# Substitutions in a minibinder against an Exiguobacterium 8-oxo-dGTP diphosphatase

The starting design is a 69-residue minibinder that rests two helices and its C-terminal tail against the target, 8-oxo-dGTP diphosphatase from Exiguobacterium.

Target sequence: MNREVWDLLDENRQPLGRTHFRGDELEPHTFHTVIEVFTFDPDGRLLLSKRHPDKTYPLLWEGTGGSILAGETSRQGAVRELKEELGLYVLPEQLRFVTTIKRGTYFLDMYCLVCEKPIDFERLSLQADEVVDVTLQEWETVLECVELVPSVRERLIQYGHLIRP

Starting design: DPLAGFRIDPLAGETPEETVERLREALRPLPPRIADRAVMALSDDERFRHLRPILEKVLLALADEHPPH

In silico complex, binder last:
């Protein structure tokens, strides 16, 4: 069985000492960690990924994200997701932690990455069953130019002042 | 249609928050991919354009329970 395994946390983000298989019903009052990375090129444009049509919120735009795996730190999960979804290789210290948001079943850790060099789409390696396209968007127009996952749109509005480099 | 026959518009005396919760509960038995598509289709439907703010809050509530990765 190749399903992701997550470490479970209580409502105060303390380890429960047990794990959860992705896809099973989550025990009441338990949580896991999800990460989200907003990646910027050197000119401050936001890199976005278009979701595969088989996922929830099909064909909508988002940052890079996913659940961390059992045994991972939050930063390790963020580095892994950038590599897996985009083929983008970074060191953990290149990520700037923005904030954590508590949701109904997870804690969301938000990160910002500022690339030192222009992002060359031809050098990216998109995970075919997750990401079908990428784009670079000017911050000033992103909310109007692309169809964002609604929760991503809301975070860009609410936390944009912290997310921007 | 996963919500065929279900009342989408607010019930008499219902606050917007109560409408969001009622719709979220109606969607709970559905797989997340079915639930999100149903709400997105309603948001695009001209008959429910007046409900877009409520439908957006339903999508946010679904994402609160099921991270969209």
């Amino acid at each position: 069985m190749n399903r992701e395994v997550w470490d479970l946390l209580d409502e105060n983000r303390q380890p429960l000492g047990r794990t959860h298989f992705r896809g099973d019903e989550l025990e009441p009052h338990t949580f896991h960690t999800v990460i989200e990375v907003f990646t910027f090129d050197p000119d401050g444009r936001l890199l976005l990924s278009k979701r595969h049509p088989d996922k929830t919120y099909p064909l909508l735009w988002e940052g890079t994200g996913g659940s961390i795996l059992a045994g991972e730190t939050s930063r390790q999960g963020a580095v892994r997701e950038l590599k897996e979804e985009l083929g983008l290789y970074v060191l953990p210290e290149q990520l700037r932690f923005v904030t954590t948001i508590k949701r109904g079943t997870y804690f969301l850790d938000m990160y910002c990455l500022v690339c030192e060099k222009p992002i060359d789409f031809e050098r990216l390696s998109l995970q075919a069953d997750e990401v079908v396209d990428v784009t670079l968007q000017e911050w000033e127009t992103v909310l109007e130019c692309v169809e964002l996952v609604p929760s991503v749109r809301e975070r860009l509005i609410q936390y944009g002042h912290l997310i921007r480099p | 249609d996963p919500l065929a026959g279900f009342r989408i518009d607010p019930l008499a005396g219902e606050t917007p928050e109560e409408t969001v919760e009622r719709l979220r509960e109606a969607l709970r038995p559905l797989p997340p991919r079915i639930a999100d598509r149903a709400v997105m289709a309603l948001s695009d439907d001209e008959r429910f354009r007046h409900l877009r703010p409520i439908l957006e809050k339903v999508l946010l509530a679904l994402a609160d329970e099921h991270p969209p990765h």

The binder's helix 2 lies along the target loop from P53 to P58. Helix 3 meets target P150, S151, E154 and the stretch from R103 to Y106, while the tail reaches target V34, R51 and G66. All structures and changes in binding described here are computed, not measured. The starting design is the first running best.

## Trial 1

Q: In the binder's tail, P68 packs against target Y57, and its backbone hydrogen-bonds to target R51. What does P68D do?

A: It is predicted to weaken binding greatly, and no reliable pose emerges. Aspartate probably gives up both the nonpolar surface and the backbone rigidity that proline supplies.

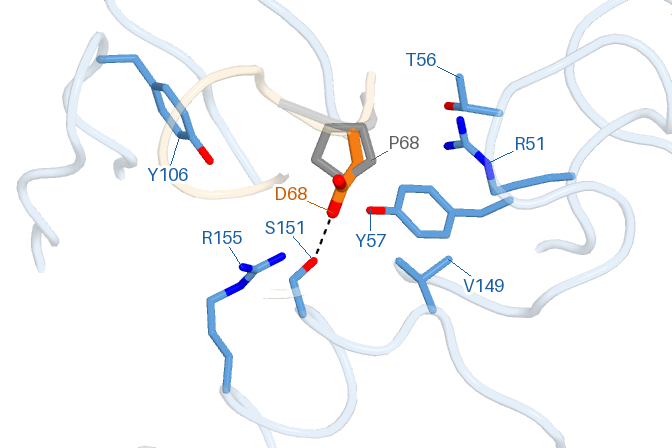
P68D near target R51, Y57 and S151, with the old side chain gray, the new one orange and target residues blue. In every panel, a dashed line is a polar contact in that particular model; the discussion ignores those that don't recur across predictions.

## Trial 2

Q: Binder L62, on helix 3, only grazes target Y57. How does L62Y fare?

A: Predicted binding is much weaker, with no dependable placement of the binder. So light a contact does not explain the loss, though a bulky ring might disturb the binder's own packing.

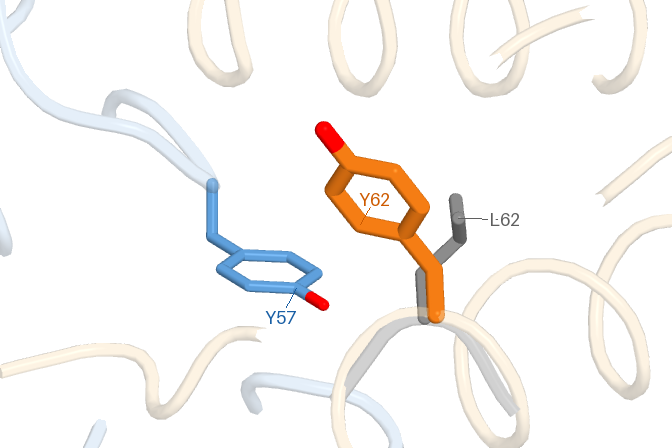
L62Y beside target Y57.

## Trial 3

Q: Binder P32, on helix 2, makes faint contact with target T56. What follows from P32Y?

A: Predicted binding is sharply reduced, and the complex is uncertain. Proline may matter here for shaping the start of the helix more than for touching the target.

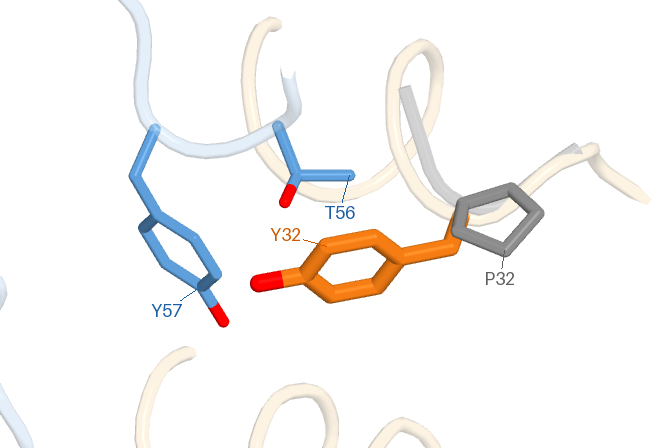
P32Y laid onto the earlier design's pose, with target T56 and Y57.

## Trial 4

Q: H69, the binder's last residue, rests on target G66. What is the effect of H69R?

A: Predicted binding is essentially unchanged. The backbone of R69 hydrogen-bonds to target R51, K55 and T56, and binder P67 gains contact with target H32. However, binder P68 loses its bond to R51, and the new positive charge sits near target R22. These gains and costs may cancel, and the starting design remains the running best.

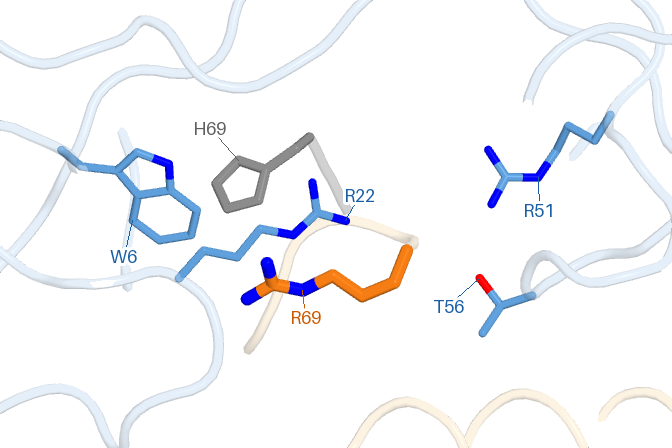
H69R with target W6, R22, R51 and T56, the old binder laid onto the new pose.

## Trial 5

Q: Binder L60, on helix 3, packs against target P150, S151 and E154. What happens with L60R?

A: Predicted binding is far weaker, and no trustworthy pose is found. Although arginine could in principle pair with E154, a long, charged side chain probably suits the surface around P150 poorly.

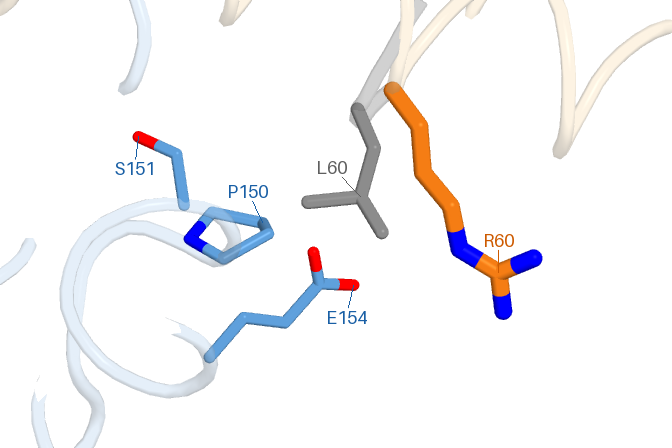
L60R with target P150, S151 and E154.

## Trial 6

Q: Binder P68 still lies against target Y57, its backbone bonded to target R51. How does P68S compare?

A: This substitution is predicted to weaken binding severely, leaving the binder without a settled position. Serine is neutral, so charge alone is unlikely to explain trial 1. Losing the proline ring is the common factor.

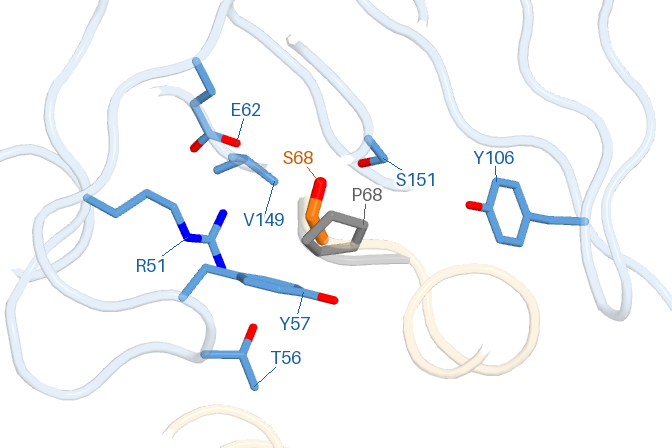
P68S with target residues including R51, Y57 and Y106.

## Trial 7

Q: Binder H69 touches target G66 at the tip of the tail. What does H69L do?

A: Predicted binding is improved, and H69L is carried into the running best. Leucine keeps the G66 contact, while binder P67 gains target H32. On helix 2, R37 trades its contacts with target P53 and P58 for packing on T56, and D36 loses its hydrogen bond to the target Y57 backbone. These mixed shifts give no clear cause, but a nonpolar residue may settle here more easily than histidine or arginine.

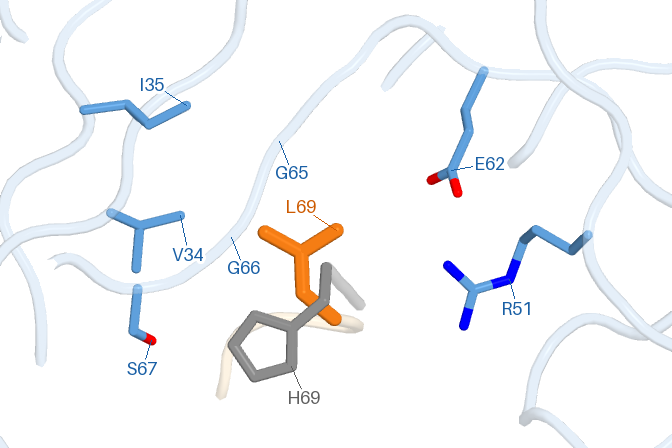
H69L with target residues including V34, R51, G66 and S67.

## Trial 8

Q: In the running best, binder E56 on helix 3 just brushes target P150 and R153. What comes of E56Q?

A: Predicted binding stays about the same, so the substitution is not kept. Glutamine removes the charge at a similar size and only brushes P150, which fits a position at the edge of the interface.

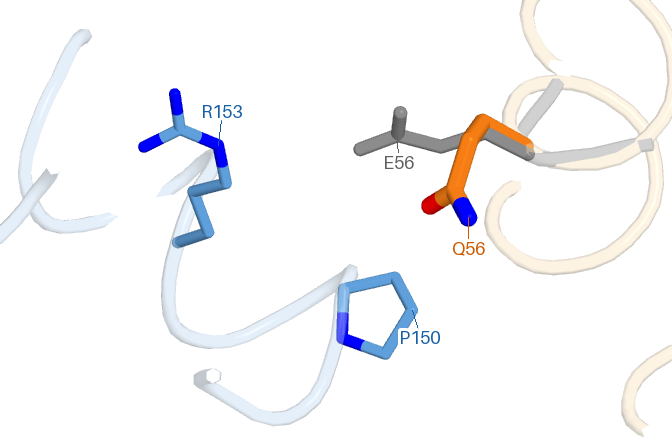
E56Q near target P150 and R153.

## Trial 9

Q: Binder D36, on helix 2, packs against target T56 and Y57. What is the result of D36F?

A: It is predicted to weaken binding. Phenylalanine touches the same residues, and hydrogen bonds form from binder R37 to the target P53 backbone and from the binder L59 backbone to target Y57. Packing is lost between R37 and target T56, and between binder P67 and target H32. The site may prefer a small polar group that can reach the loop's backbone, as aspartate does in the starting design.

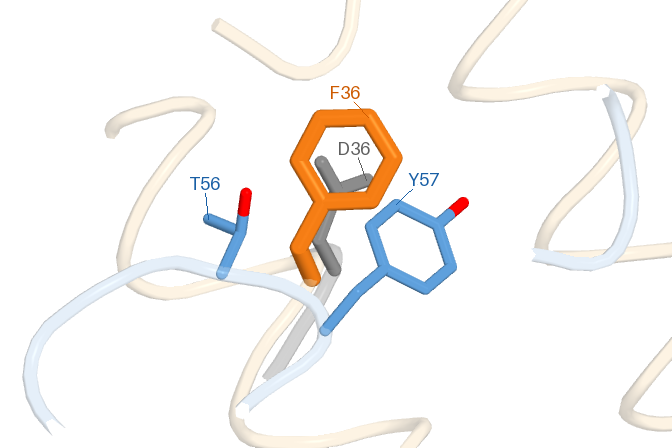
D36F against target T56 and Y57.

## Trial 10

Q: Binder D64, late in helix 3, packs on target R103 and shares a backbone-to-backbone hydrogen bond with target G104. How does D64R fare?

A: Predicted binding is much reduced, and the model offers no credible arrangement. The substitution puts a long, positive side chain where a negative one lay beside R103, so repulsion is a likely cause.

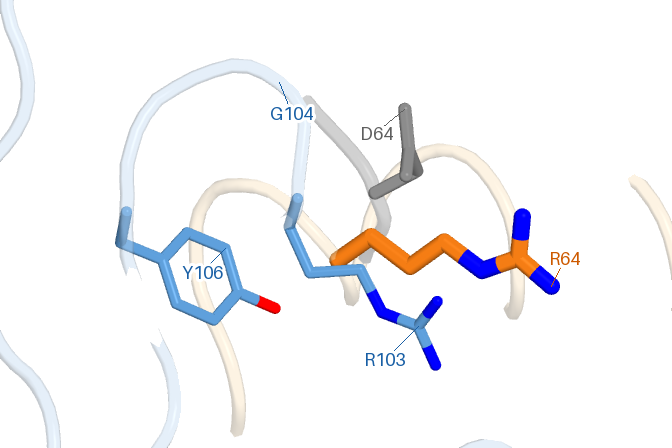
D64R laid onto the earlier design's pose, with target R103, G104 and Y106.

## Trial 11

Q: Binder L60 remains against target P150, S151 and E154. What does L60F do?

A: Predicted binding is far weaker, with the docking left unresolved. Being nonpolar is evidently not enough. Phenylalanine, like arginine, is larger than leucine and may not fit between the binder and target helices.

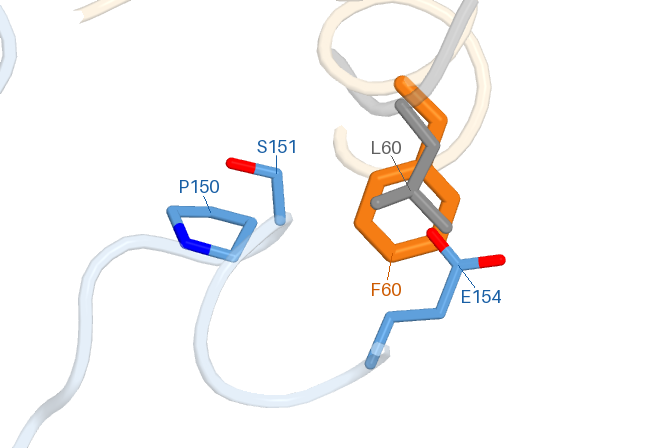
L60F with target P150, S151 and E154.

## Trial 12

Q: At that same site, where binder L60 meets target P150, S151 and E154, what does L60I do?

A: It is predicted to strengthen binding greatly, and joins H69L in the running best. Isoleucine packs on P150 and E154 but no longer on S151. It has leucine's volume but branches closer to the backbone, which may let the helices fit together more neatly. The gain seems to come from shape, since no new contact appears.

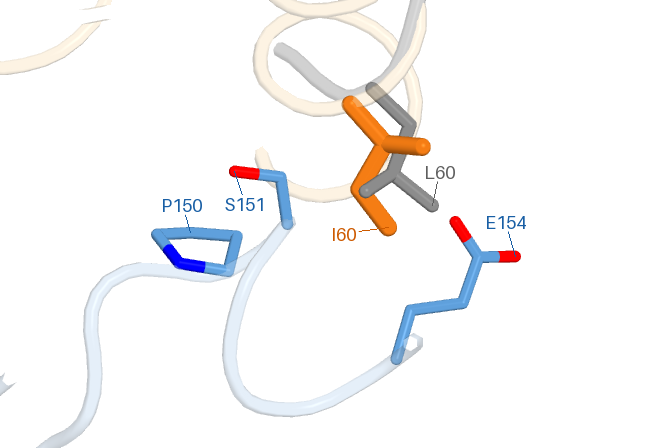
L60I with target P150, S151 and E154.

## Trial 13

Q: In the tail, binder P67 packs against target V34 and Y106. What follows from P67I?

A: Predicted binding is heavily reduced, and no pose can be assigned with confidence. Isoleucine is also nonpolar, so the loss probably reflects proline's compact shape or its restraint of the tail.

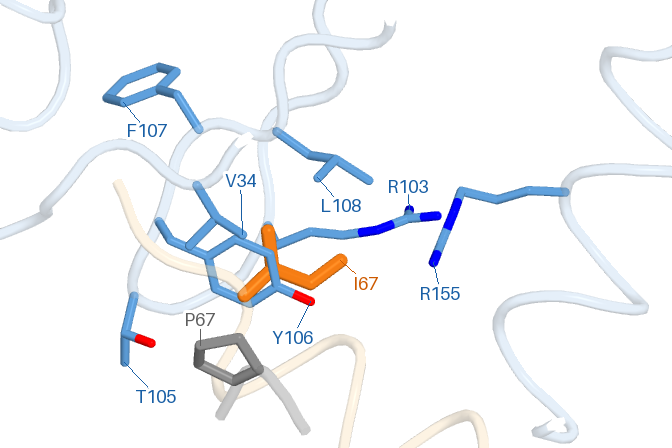
P67I laid onto the earlier design's pose, with target residues including V34 and Y106.

## Trial 14

Q: With I60 in place, binder E56 now packs on target P150. What does E56Q do in this setting?

A: Predicted binding is stronger, and E56Q enters the running best. Glutamine touches P150 only lightly, while the backbone of binder L69 gains a hydrogen bond to target R51. Removing a negative charge near target E154 may help, but the local contacts do not establish this. The same substitution made little difference in trial 8, so its value appears to depend on I60.

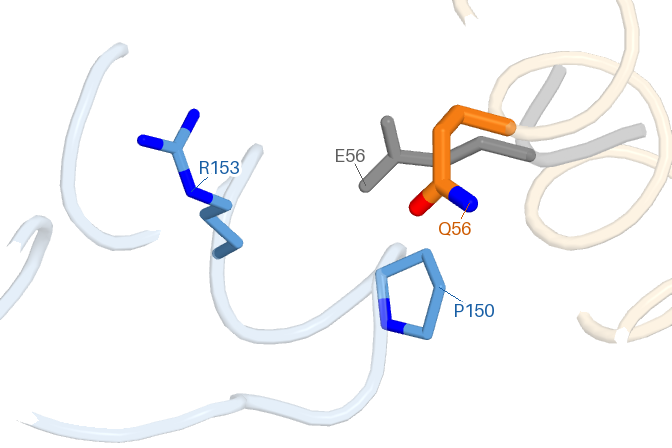
E56Q near target P150 and R153.

## Trial 15

Q: Binder R37, on helix 2, hydrogen-bonds to the backbone of target P53 and K55 and packs on target P58. What is the effect of R37I?

A: Predicted binding is much weaker, and the binder finds no convincing seat. Isoleucine lacks arginine's reach and its hydrogen-bond donors, so it probably cannot hold the loop's backbone carbonyls.

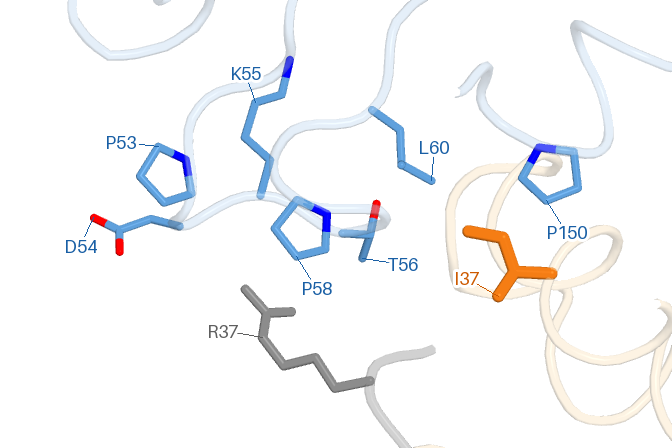
R37I laid onto the earlier design's pose, with target residues including P53, K55 and P58.

## Trial 16

Q: The running best now carries Q56, I60 and L69, with binder P68 still packed on target Y57 and backbone-bonded to target R51. How does P68D fare here?

A: It is again predicted to weaken binding greatly, though this time a pose is available. D68 keeps proline's contacts, adds packing on target V149 and hydrogen-bonds to target S151. Next door, binder L69 gains target G65 but loses its packing on target W6 and R22 and its bond to R51. This suggests that proline helps position the final residue, and that new local contacts do not make up for it.

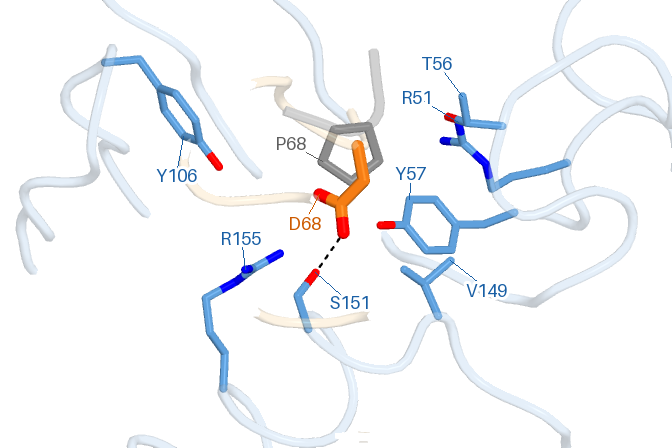
P68D with target residues including R51, Y57, V149 and S151.

## Trial 17

Q: Binder E65, at the end of helix 3, hydrogen-bonds through its backbone to target T105. What does E65S do?

A: Predicted binding is about unchanged, and the running best keeps glutamate. Serine makes the same backbone bond, which likely explains why the side chain matters little.

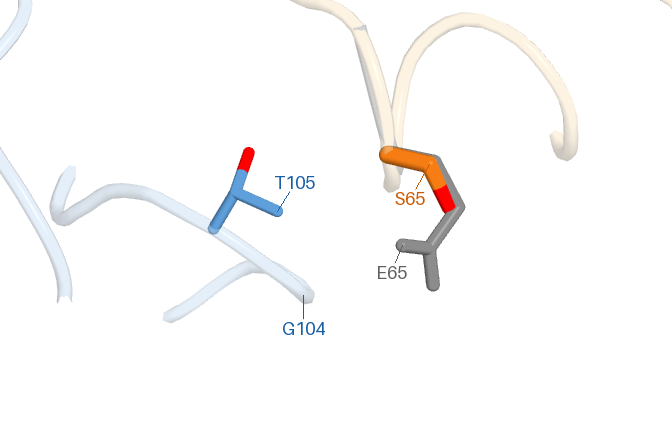
E65S beside target G104 and T105.

## The final design

The best design overall carries E56Q, L60I and H69L. Its predicted binding is far stronger than that of the starting design, and its interface is modelled with confidence.

Final design: DPLAGFRIDPLAGETPEETVERLREALRPLPPRIADRAVMALSDDERFRHLRPILQKVLIALADEHPPL

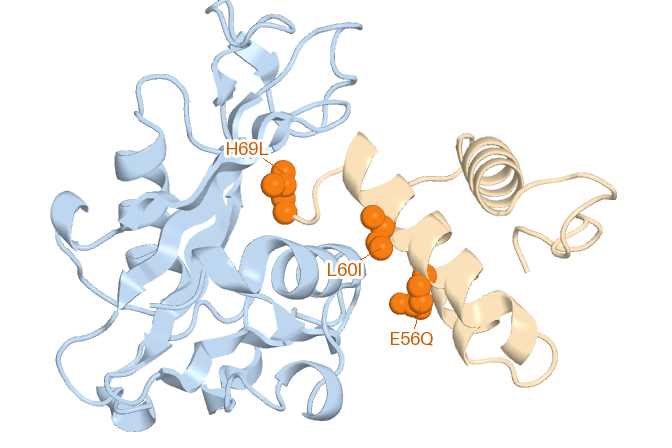
The whole final complex, with the target pale blue, the binder pale orange and the side chains that differ from the start as orange spheres.

## What this target wants from a binder

Along the target loop from P53 to P58, the predictions favor polar side chains that bond to exposed backbone: binder R37 to P53 and K55, and binder D36 to Y57. Binder R33, M40 and L59 also engage this loop, but are untested.

Against target P150 and E154, they favor a compact nonpolar residue at binder position 60, with isoleucine the best of those tried, and then neutral glutamine at 56. Aspartate is preferred to arginine at binder 64, beside target R103, while binder 65 works through its backbone and accepts serine.

In the tail, the predictions favor prolines at 67 and 68, packed on target V34, Y106 and Y57. Leucine follows at 69, lying against target W6, R22, V34, G66 and S67 in the final model.

They argue against larger side chains at binder 60, a positive charge at 64, nonpolar replacements at 36 or 37, and replacing either tail proline. Tyrosine at binder 32 or 62 is also disfavored, so a residue that hardly contacts the target is not necessarily free to change.